The target was a DUF1566 domain-containing protein from Aeromonas sobria, or possibly one domain of it. Its site comprised an N-terminal loop, a helix with the loop that follows it, and a few residues farther along the chain.

Target sequence: NAEAKLTVTYLSIGDFTPPVKGMGWNDADAYCKGLTPPGRLPTAFELQSLFINSTSATAIDQTNYEMCNTYGWPLYNKCGGGTNWYWTIQNTTTSQTTHYIVSMLSGSSKANLSSDSDPLNTTCIH

Starting nanobody: QVQLVESGGGLVQAGGSLRLSCAASGSLRNVLSVGWYRQAPGKQRELVAVIKGGGRLIYADSVEGRSTISSDNAKNTVYLQLSSLKPEDTAVYYCNAIIFDEERNLDLHYYWGQGTQVTVSS

Predicted structure:
Amino acid sequence: NAEAKLTVTYLSIGDFTPPVKGMGWNDADAYCKGLTPPGRLPTAFELQSLFINSTSATAIDQTNYEMCNTYGWPLYNKCGGGTNWYWTIQNTTTSQTTHYIVSMLSGSSKANLSSDSDPLNTTCIH
Amino acid sequence: QVQLVESGGGLVQAGGSLRLSCAASGSLRNVLSVGWYRQAPGKQRELVAVIKGGGRLIYADSVEGRSTISSDNAKNTVYLQLSSLKPEDTAVYYCNAIIFDEERNLDLHYYWGQGTQVTVSS
């Protein structure tokens, strides 16, 4: 094992690209990979770190609108958004063609078992 | 797996001070936050202090100005220094860490210690 240290992860708004609305997962993946320089969709942990570090929340599921009100990130019926959910790079644990999503209203994550075609929000990390 | 072990609790007179320690072991990667909560008899568990990313420190109003949270990363230990203790501070104090399972990146785990009793006599 590598030496583990008790170090709290820090990701902030500047580590992510401005969000884009209304993409299915395949389009979101291609969008991030097509950036200059190329990027990728974030992991659930990366989005959750952003939520905790960019808002007043001290834990996941502490709902607030600060991602929209402070940073302009789309949320459901706020900042032009149709949904709170953001795509992650992570396949579900069953090796399905489905992916995990994170709500940027609360930092909660879940498997999006309905469809990779759902038009959710996209942000990328380099 | 992560284990959290608290120590440093005890009986103290009002106006006194205590330093609580929380030793962490196991898979300590992808830590979202670390902190201290407390629960008095018949009450819900409440936040005392939390360390977030970037060194941000969050304190409950009830202990602000009387408490300091810190960590010694080389020792994997989180500390809570309490001073000017009051009978209302009597509670079991719990260390908490929010950590992702690195293998799956999707398993957010809330780890809790077993607690250390602080009793403040008047």
């Amino acid at each position: 094992n590598a030496e583990a240290k008790l170090t709290v992860t820090y990701l902030s708004i500047g580590d992510f690209t401005p969000p884009v609305k209304g993409m299915g997962w395949n389009d979101a993946d291609a969008y991030c990979k097509g950036l200059t320089p190329p990027g990728r969709l974030p992991t659930a942990f990366e989005l959750q770190s952003l939520f905790i570090n960019s808002t007043s929340a001290t834990a996941i599921d502490q709902t607030n609108y600060e991602m929209c009100n402070t940073y302009g990130w789309p949320l459901y019926n706020k900042c032009g958004g149709g949904t709170n959910w953001y795509w992650t790079i992570q396949n579900t644990t069953t090796s399905q063609t489905t992916h995990y999503i994170v709500s940027m209203l609360s930092g909660s994550s879940k498997a999006n078992l309905s469809s990779d075609s759902d038009p959710l929000n996209t942000t990328c990390i380099h | 797996q992560v284990q959290l072990v608290e120590s440093g609790g005890g009986l103290v007179q009002a106006g006194g001070s205590l330093r609580l320690s929380c030793a962490a072991s196991g898979s300590l990667r992808n830590v979202l936050s670390v902190g201290w909560y407390r629960q008095a008899p018949g009450k819900q568990r409440e936040l005392v202090a939390v360390i977030k990313g970037g060194g941000r420190l969050i304190y409950a109003d009830s202990v602000e100005g009387r408490s300091t949270i810190s960590s010694d990363n080389a020792k994997n230990t989180v500390y809570l220094q309490l001073s000017s203790l009051k009978p209302e501070d009597t509670a079991v104090y719990y260390c908490n860490a929010i950590i992702f399972d690195e293998e799956r990146n999707l398993d957010l785990h809330y780890y809790w210690g077993q607690g250390t009793q602080v009793t403040v006599s008047s």

All structures and outcomes here were predicted by computation, and none was measured in an experiment. Numbering is sequential along each chain, not by an antibody scheme, and residues belong to the nanobody unless assigned to the target. Each variant was compared with its parent sequence, the best design up to that point.

The first variant changed Val34 to Leu in CDR1 and Arg56 to Lys in CDR2. Predicted binding was stronger, and both replacements were kept. Val34 had touched target Leu6, whereas the longer leucine also reached target Val8. This added hydrophobic contact may have outweighed the loss of the hydrogen bond from Arg56 to the backbone of target Asn53.

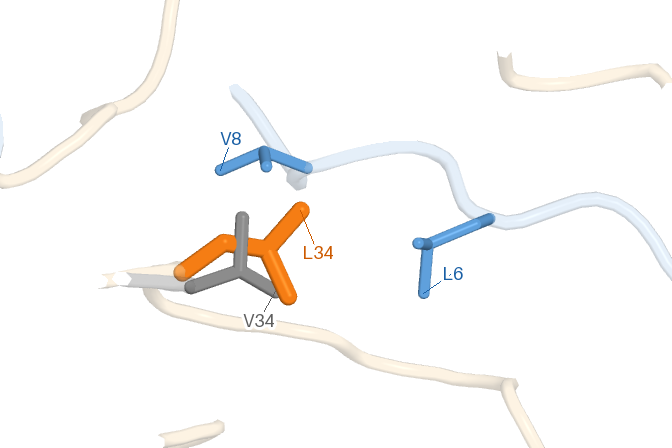
Val34 (gray) to Leu (orange), beside target Leu6 and Val8 (blue). Dashes in these pictures mark polar contacts in a single prediction; only those that persist from model to model count as bonds in the text.

Changing Lys52 to Ser in CDR2 and Phe100 to Leu in CDR3 was predicted to weaken binding greatly. Lysine had donated hydrogen bonds to the target backbone at Ile52, Thr55 and Ala57, while the short serine bonded only to target Asn53. Leu100 still met target Phe45, but Val31 lost its backbone pairing with target Thr9.

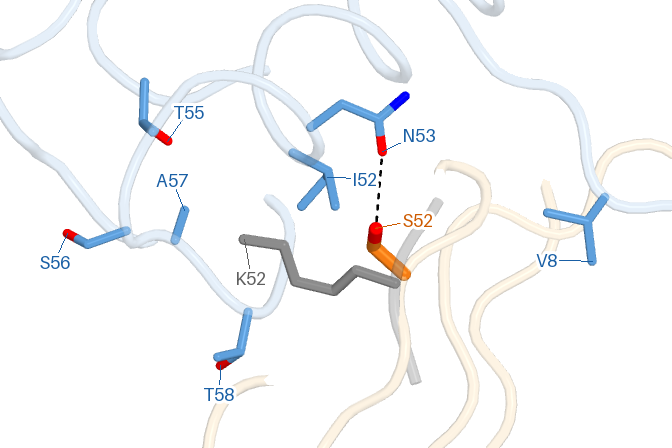
Lys52 to Ser, with target Ile52, Asn53, Thr55 and Ala57.

The CDR1 pair Leu28 to Thr and Leu34 to Ile was computed to be highly unfavorable. Both positions still touched target Leu6, but position 34 no longer reached target Val8. Side chains that branch next to the backbone may fit this loop less well than leucine.

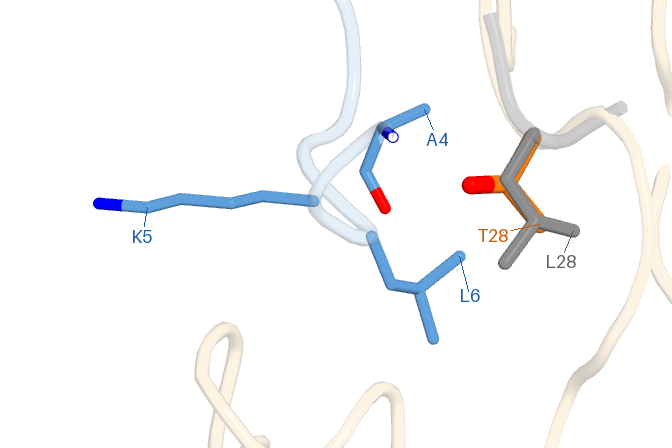
Leu28 to Thr, with target Ala4, Lys5 and Leu6.

With Lys52 to Leu and, in CDR3, Leu108 to Val, predicted binding was much weaker. No reliable binding arrangement emerged. A leucine side chain cannot supply lysine's hydrogen bonds, a plausible cause, although Leu108's contacts with target Gln48 and Ile60 were also at stake.

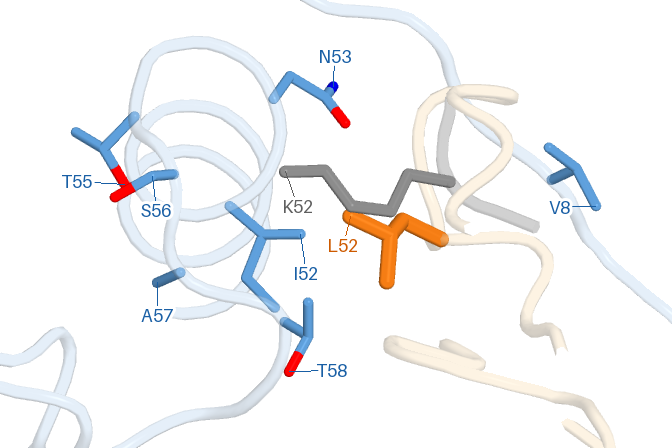
Lys52 to Leu, with target Ile52, Thr55 and Ala57.

In CDR2, Gly53 to Phe with Ile58 to Gln was predicted to weaken binding sharply, and the nanobody could not be placed with confidence. The glycine backbone had bonded to target Asn53, and Ile58 had rested against target Thr58. An aromatic ring may have prevented CDR2 from approaching the helix closely.

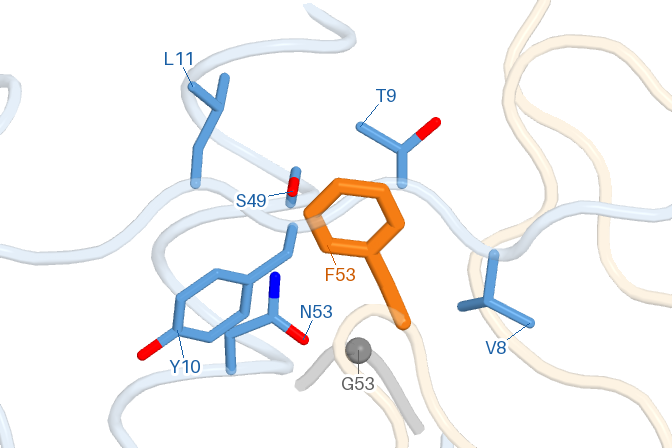
Gly53 to Phe, laid onto the parent's pose, with target Val8, Ser49 and Asn53.

Combining Val50 to Leu in CDR2 with Leu108 to Val was computed to be favorable, and this variant became the parent sequence. Leu50 settled against target Thr58, which valine had only grazed; framework Leu47 regained contact there as Ile58 lost it. Val108 kept target Ile60 but gave up target Gln48, which Leu32 now touched. Its acceptance here suggested that losing Lys52 had caused the earlier setback.

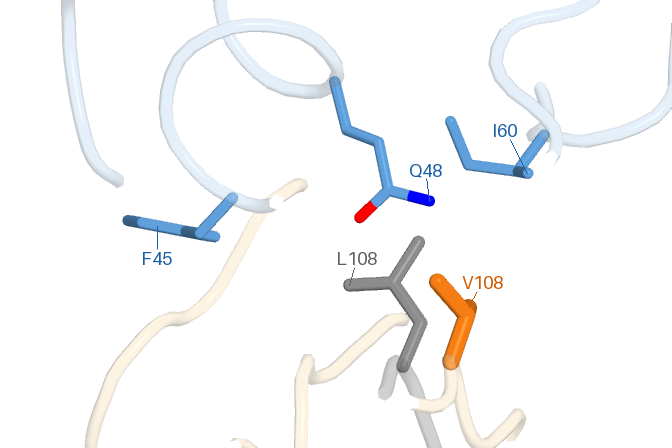
Leu108 to Val, with target Phe45, Gln48 and Ile60.

Replacing Asn30 with His in CDR1 and Ile51 with Val in CDR2 gave weaker predicted binding. Local contacts did not explain this, since position 30 still met target Phe45 and position 51 still skimmed target Val8. Elsewhere, Leu28 and framework Asn73 lost their packing against target Leu6, and Leu47 left target Thr58.

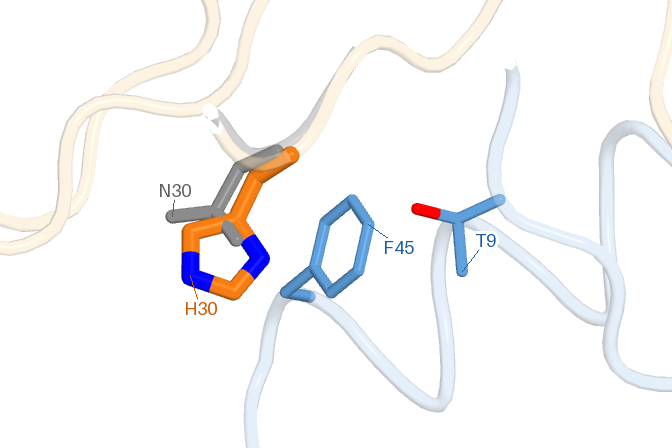
Asn30 to His, with target Thr9 and Phe45.

A variant carrying Leu28 to Phe and Asn30 to Thr was computed to be strongly unfavorable. The ring extended contact from target Leu6 to target Ala4 and Lys5, and Thr30 stayed against target Phe45. Ala24 gained contact with target Leu6, but Asn73 lost both its packing and its hydrogen bond there. This variant alone could not assign the cost to either replacement.

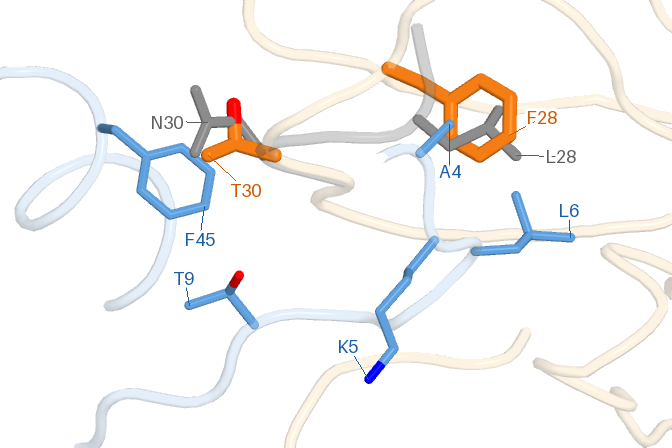
Leu28 to Phe and Asn30 to Thr, with target Ala4, Lys5, Leu6 and Phe45.

Asn30 to Ser, paired with Tyr110 to Arg in CDR3, was predicted to weaken binding. Serine preserved the contact with target Phe45. Tyrosine had lain against target Ala59 and bonded to the backbone of target Ile60, whereas the flexible arginine merely brushed that alanine, which may account for the decline.

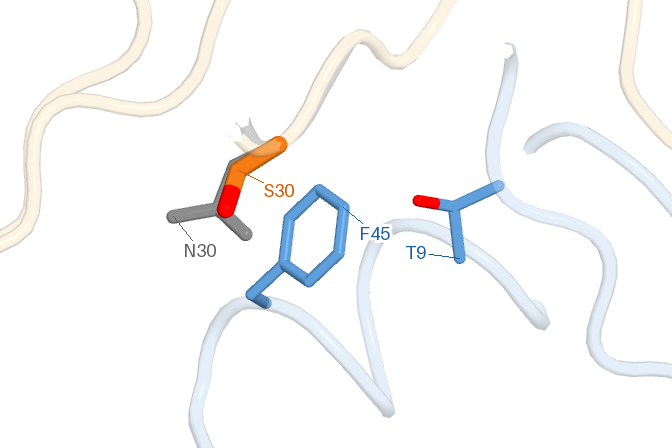
Asn30 to Ser, with target Thr9 and Phe45.

After Leu28 to Tyr and Gly53 to Met, predicted binding was far weaker. Tyr28 lost contact with target Leu6. Methionine reached target Val8, Phe45 and Ser49, but the bond to target Asn53 disappeared, as did the contacts of Val31 and Leu34 with target Val8 and of Val31 with target Thr9. The new side chain seemed to gain its contacts by displacing CDR1.

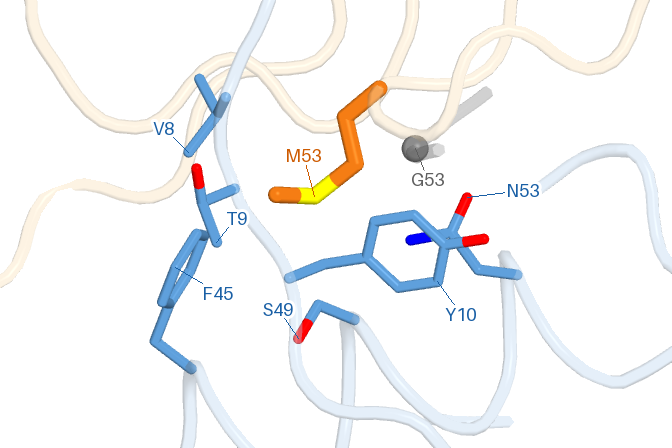
Gly53 to Met, with target Val8, Phe45, Ser49 and Asn53.

Within CDR3, Phe100 to His and Tyr110 to Leu were together computed to be very unfavorable. Phenylalanine had covered target Ala44, Phe45 and Gln48, of which the smaller, more polar histidine kept only Phe45. Leu110 made no lasting contact, Val108 left target Ile60, and Leu106 lost its backbone bond to target Ser109, suggesting a general loosening of CDR3.

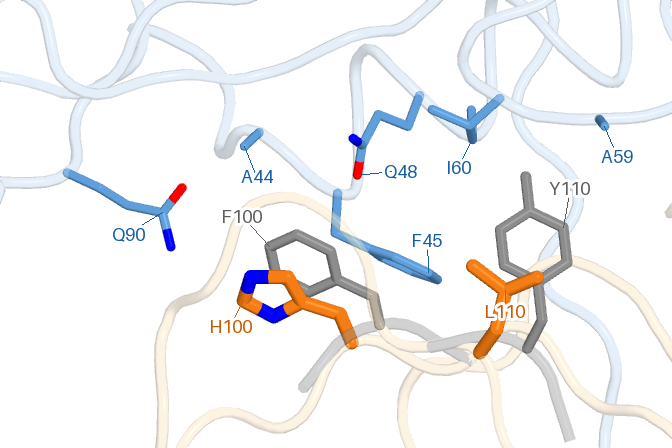
Phe100 to His and Tyr110 to Leu, with target Phe45, Gln48, Ala59 and Ile60.

Leu32 to Val in CDR1, together with Gly53 to Lys, was predicted to weaken binding severely and yielded no dependable complex. Leu32 had spanned target Phe45, Gln48, Ser49 and Ile60. Valine may have been too short for that role, and lysine too large for glycine's place.

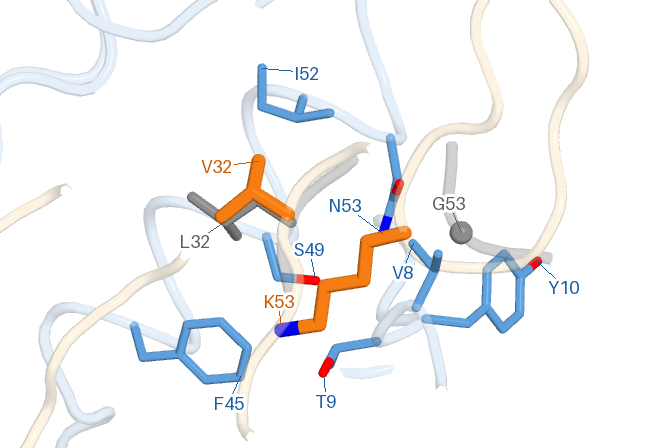
Leu32 to Val and Gly53 to Lys, laid onto the parent's pose, with target Phe45, Ser49 and Asn53.

For Leu28 to Gln with Tyr110 to Trp, predicted binding was weaker. The polar glutamine gave up hydrophobic target Leu6, as did Asn73. Tryptophan still covered target Ala59 but made no bond to target Ile60, consistent with a role for tyrosine's hydroxyl as well as its ring.

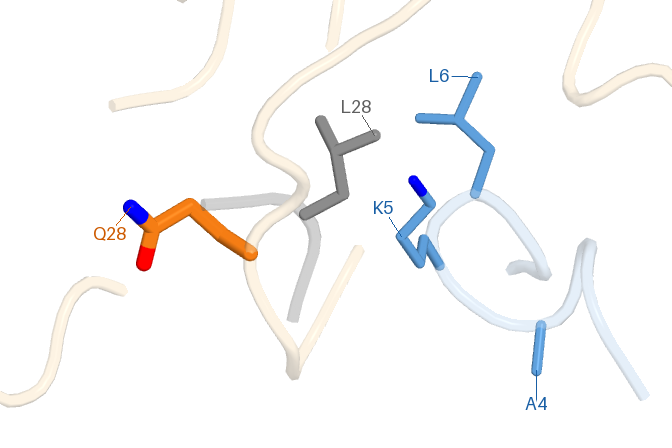
Leu28 to Gln, with target Lys5 and Leu6.

The combination of Leu50 to Gly and Gly53 to Trp was computed to be highly unfavorable, and the binding geometry was uncertain. One replacement removed the side chain that had met target Thr58, while the other probably crowded the backbone contact with target Asn53.

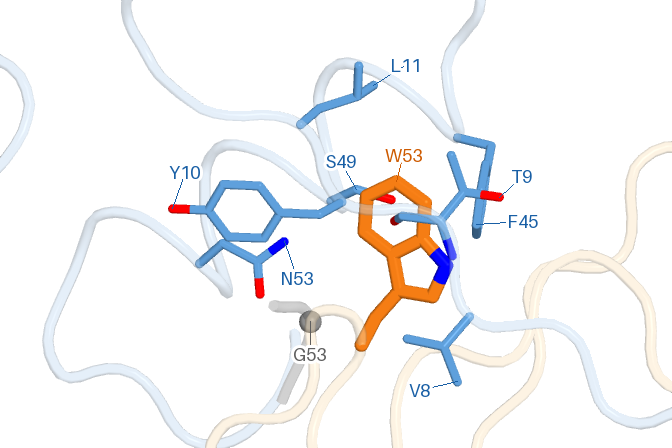
Gly53 to Trp, with target Val8, Ser49 and Asn53.

Changing Gly53 to Leu and, in CDR3, Leu106 to Phe left predicted binding much weaker, with no trustworthy placement of the nanobody. Leu106 had fitted against target Gln90 and Tyr100. The ring's own effect was unresolved, because every variant with a side chain at position 53 had fared poorly.

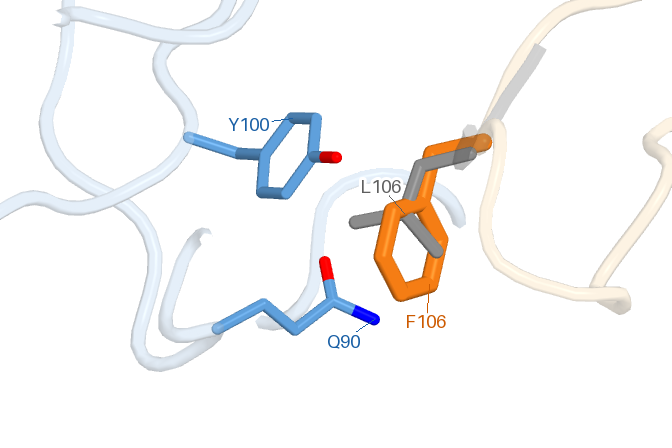
Leu106 to Phe, with target Gln90 and Tyr100.

In CDR1, Leu28 to Phe with Ser33 to Ala was predicted to strengthen binding, and both were kept. Phenylalanine again covered target Ala4, Lys5 and Leu6, where leucine had met only the last. Ala33, like serine, lightly touched target Val8, and it also grazed target Ile52. The broader ring contact may have helped, and the earlier Phe28 variant may have suffered from Thr30, but a contribution from Ala33 could not be excluded.

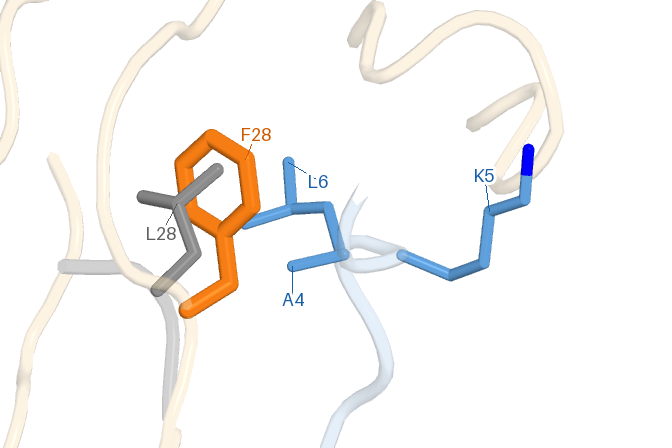
Leu28 to Phe, with target Ala4, Lys5 and Leu6.

This last variant was the best overall, carrying Phe28, Ala33, Leu34, Leu50, Lys56 and Val108. Its predicted binding was far stronger than that of the starting nanobody, and its interface was modelled with moderate confidence.

Final sequence: QVQLVESGGGLVQAGGSLRLSCAASGSFRNVLALGWYRQAPGKQRELVALIKGGGKLIYADSVEGRSTISSDNAKNTVYLQLSSLKPEDTAVYYCNAIIFDEERNLDVHYYWGQGTQVTVSS

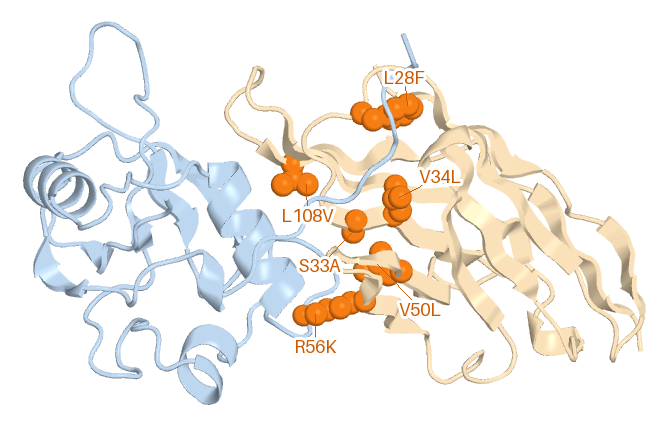
The final complex, with the target pale blue, the nanobody pale orange and the replaced side chains as orange spheres.

The predictions favored hydrophobic packing secured by hydrogen bonds to the target backbone, although paired replacements left each residue's share an inference. Along the target's N-terminal loop, they favored phenylalanine at nanobody position 28 and leucine at 34, with the bonds from Val31 and framework Asn76 intact. The target helix was best served by Leu32 and Phe100, with Asn30 retained and glycine at 53. The following target loop suited leucine at 50, the long hydrogen-bond donor Lys52, an aliphatic residue at 108 and tyrosine at 110. The predictions argued against bulk at 53, polar side chains at 28, and replacements that gave up the hydrogen bonds of Lys52 or Tyr110.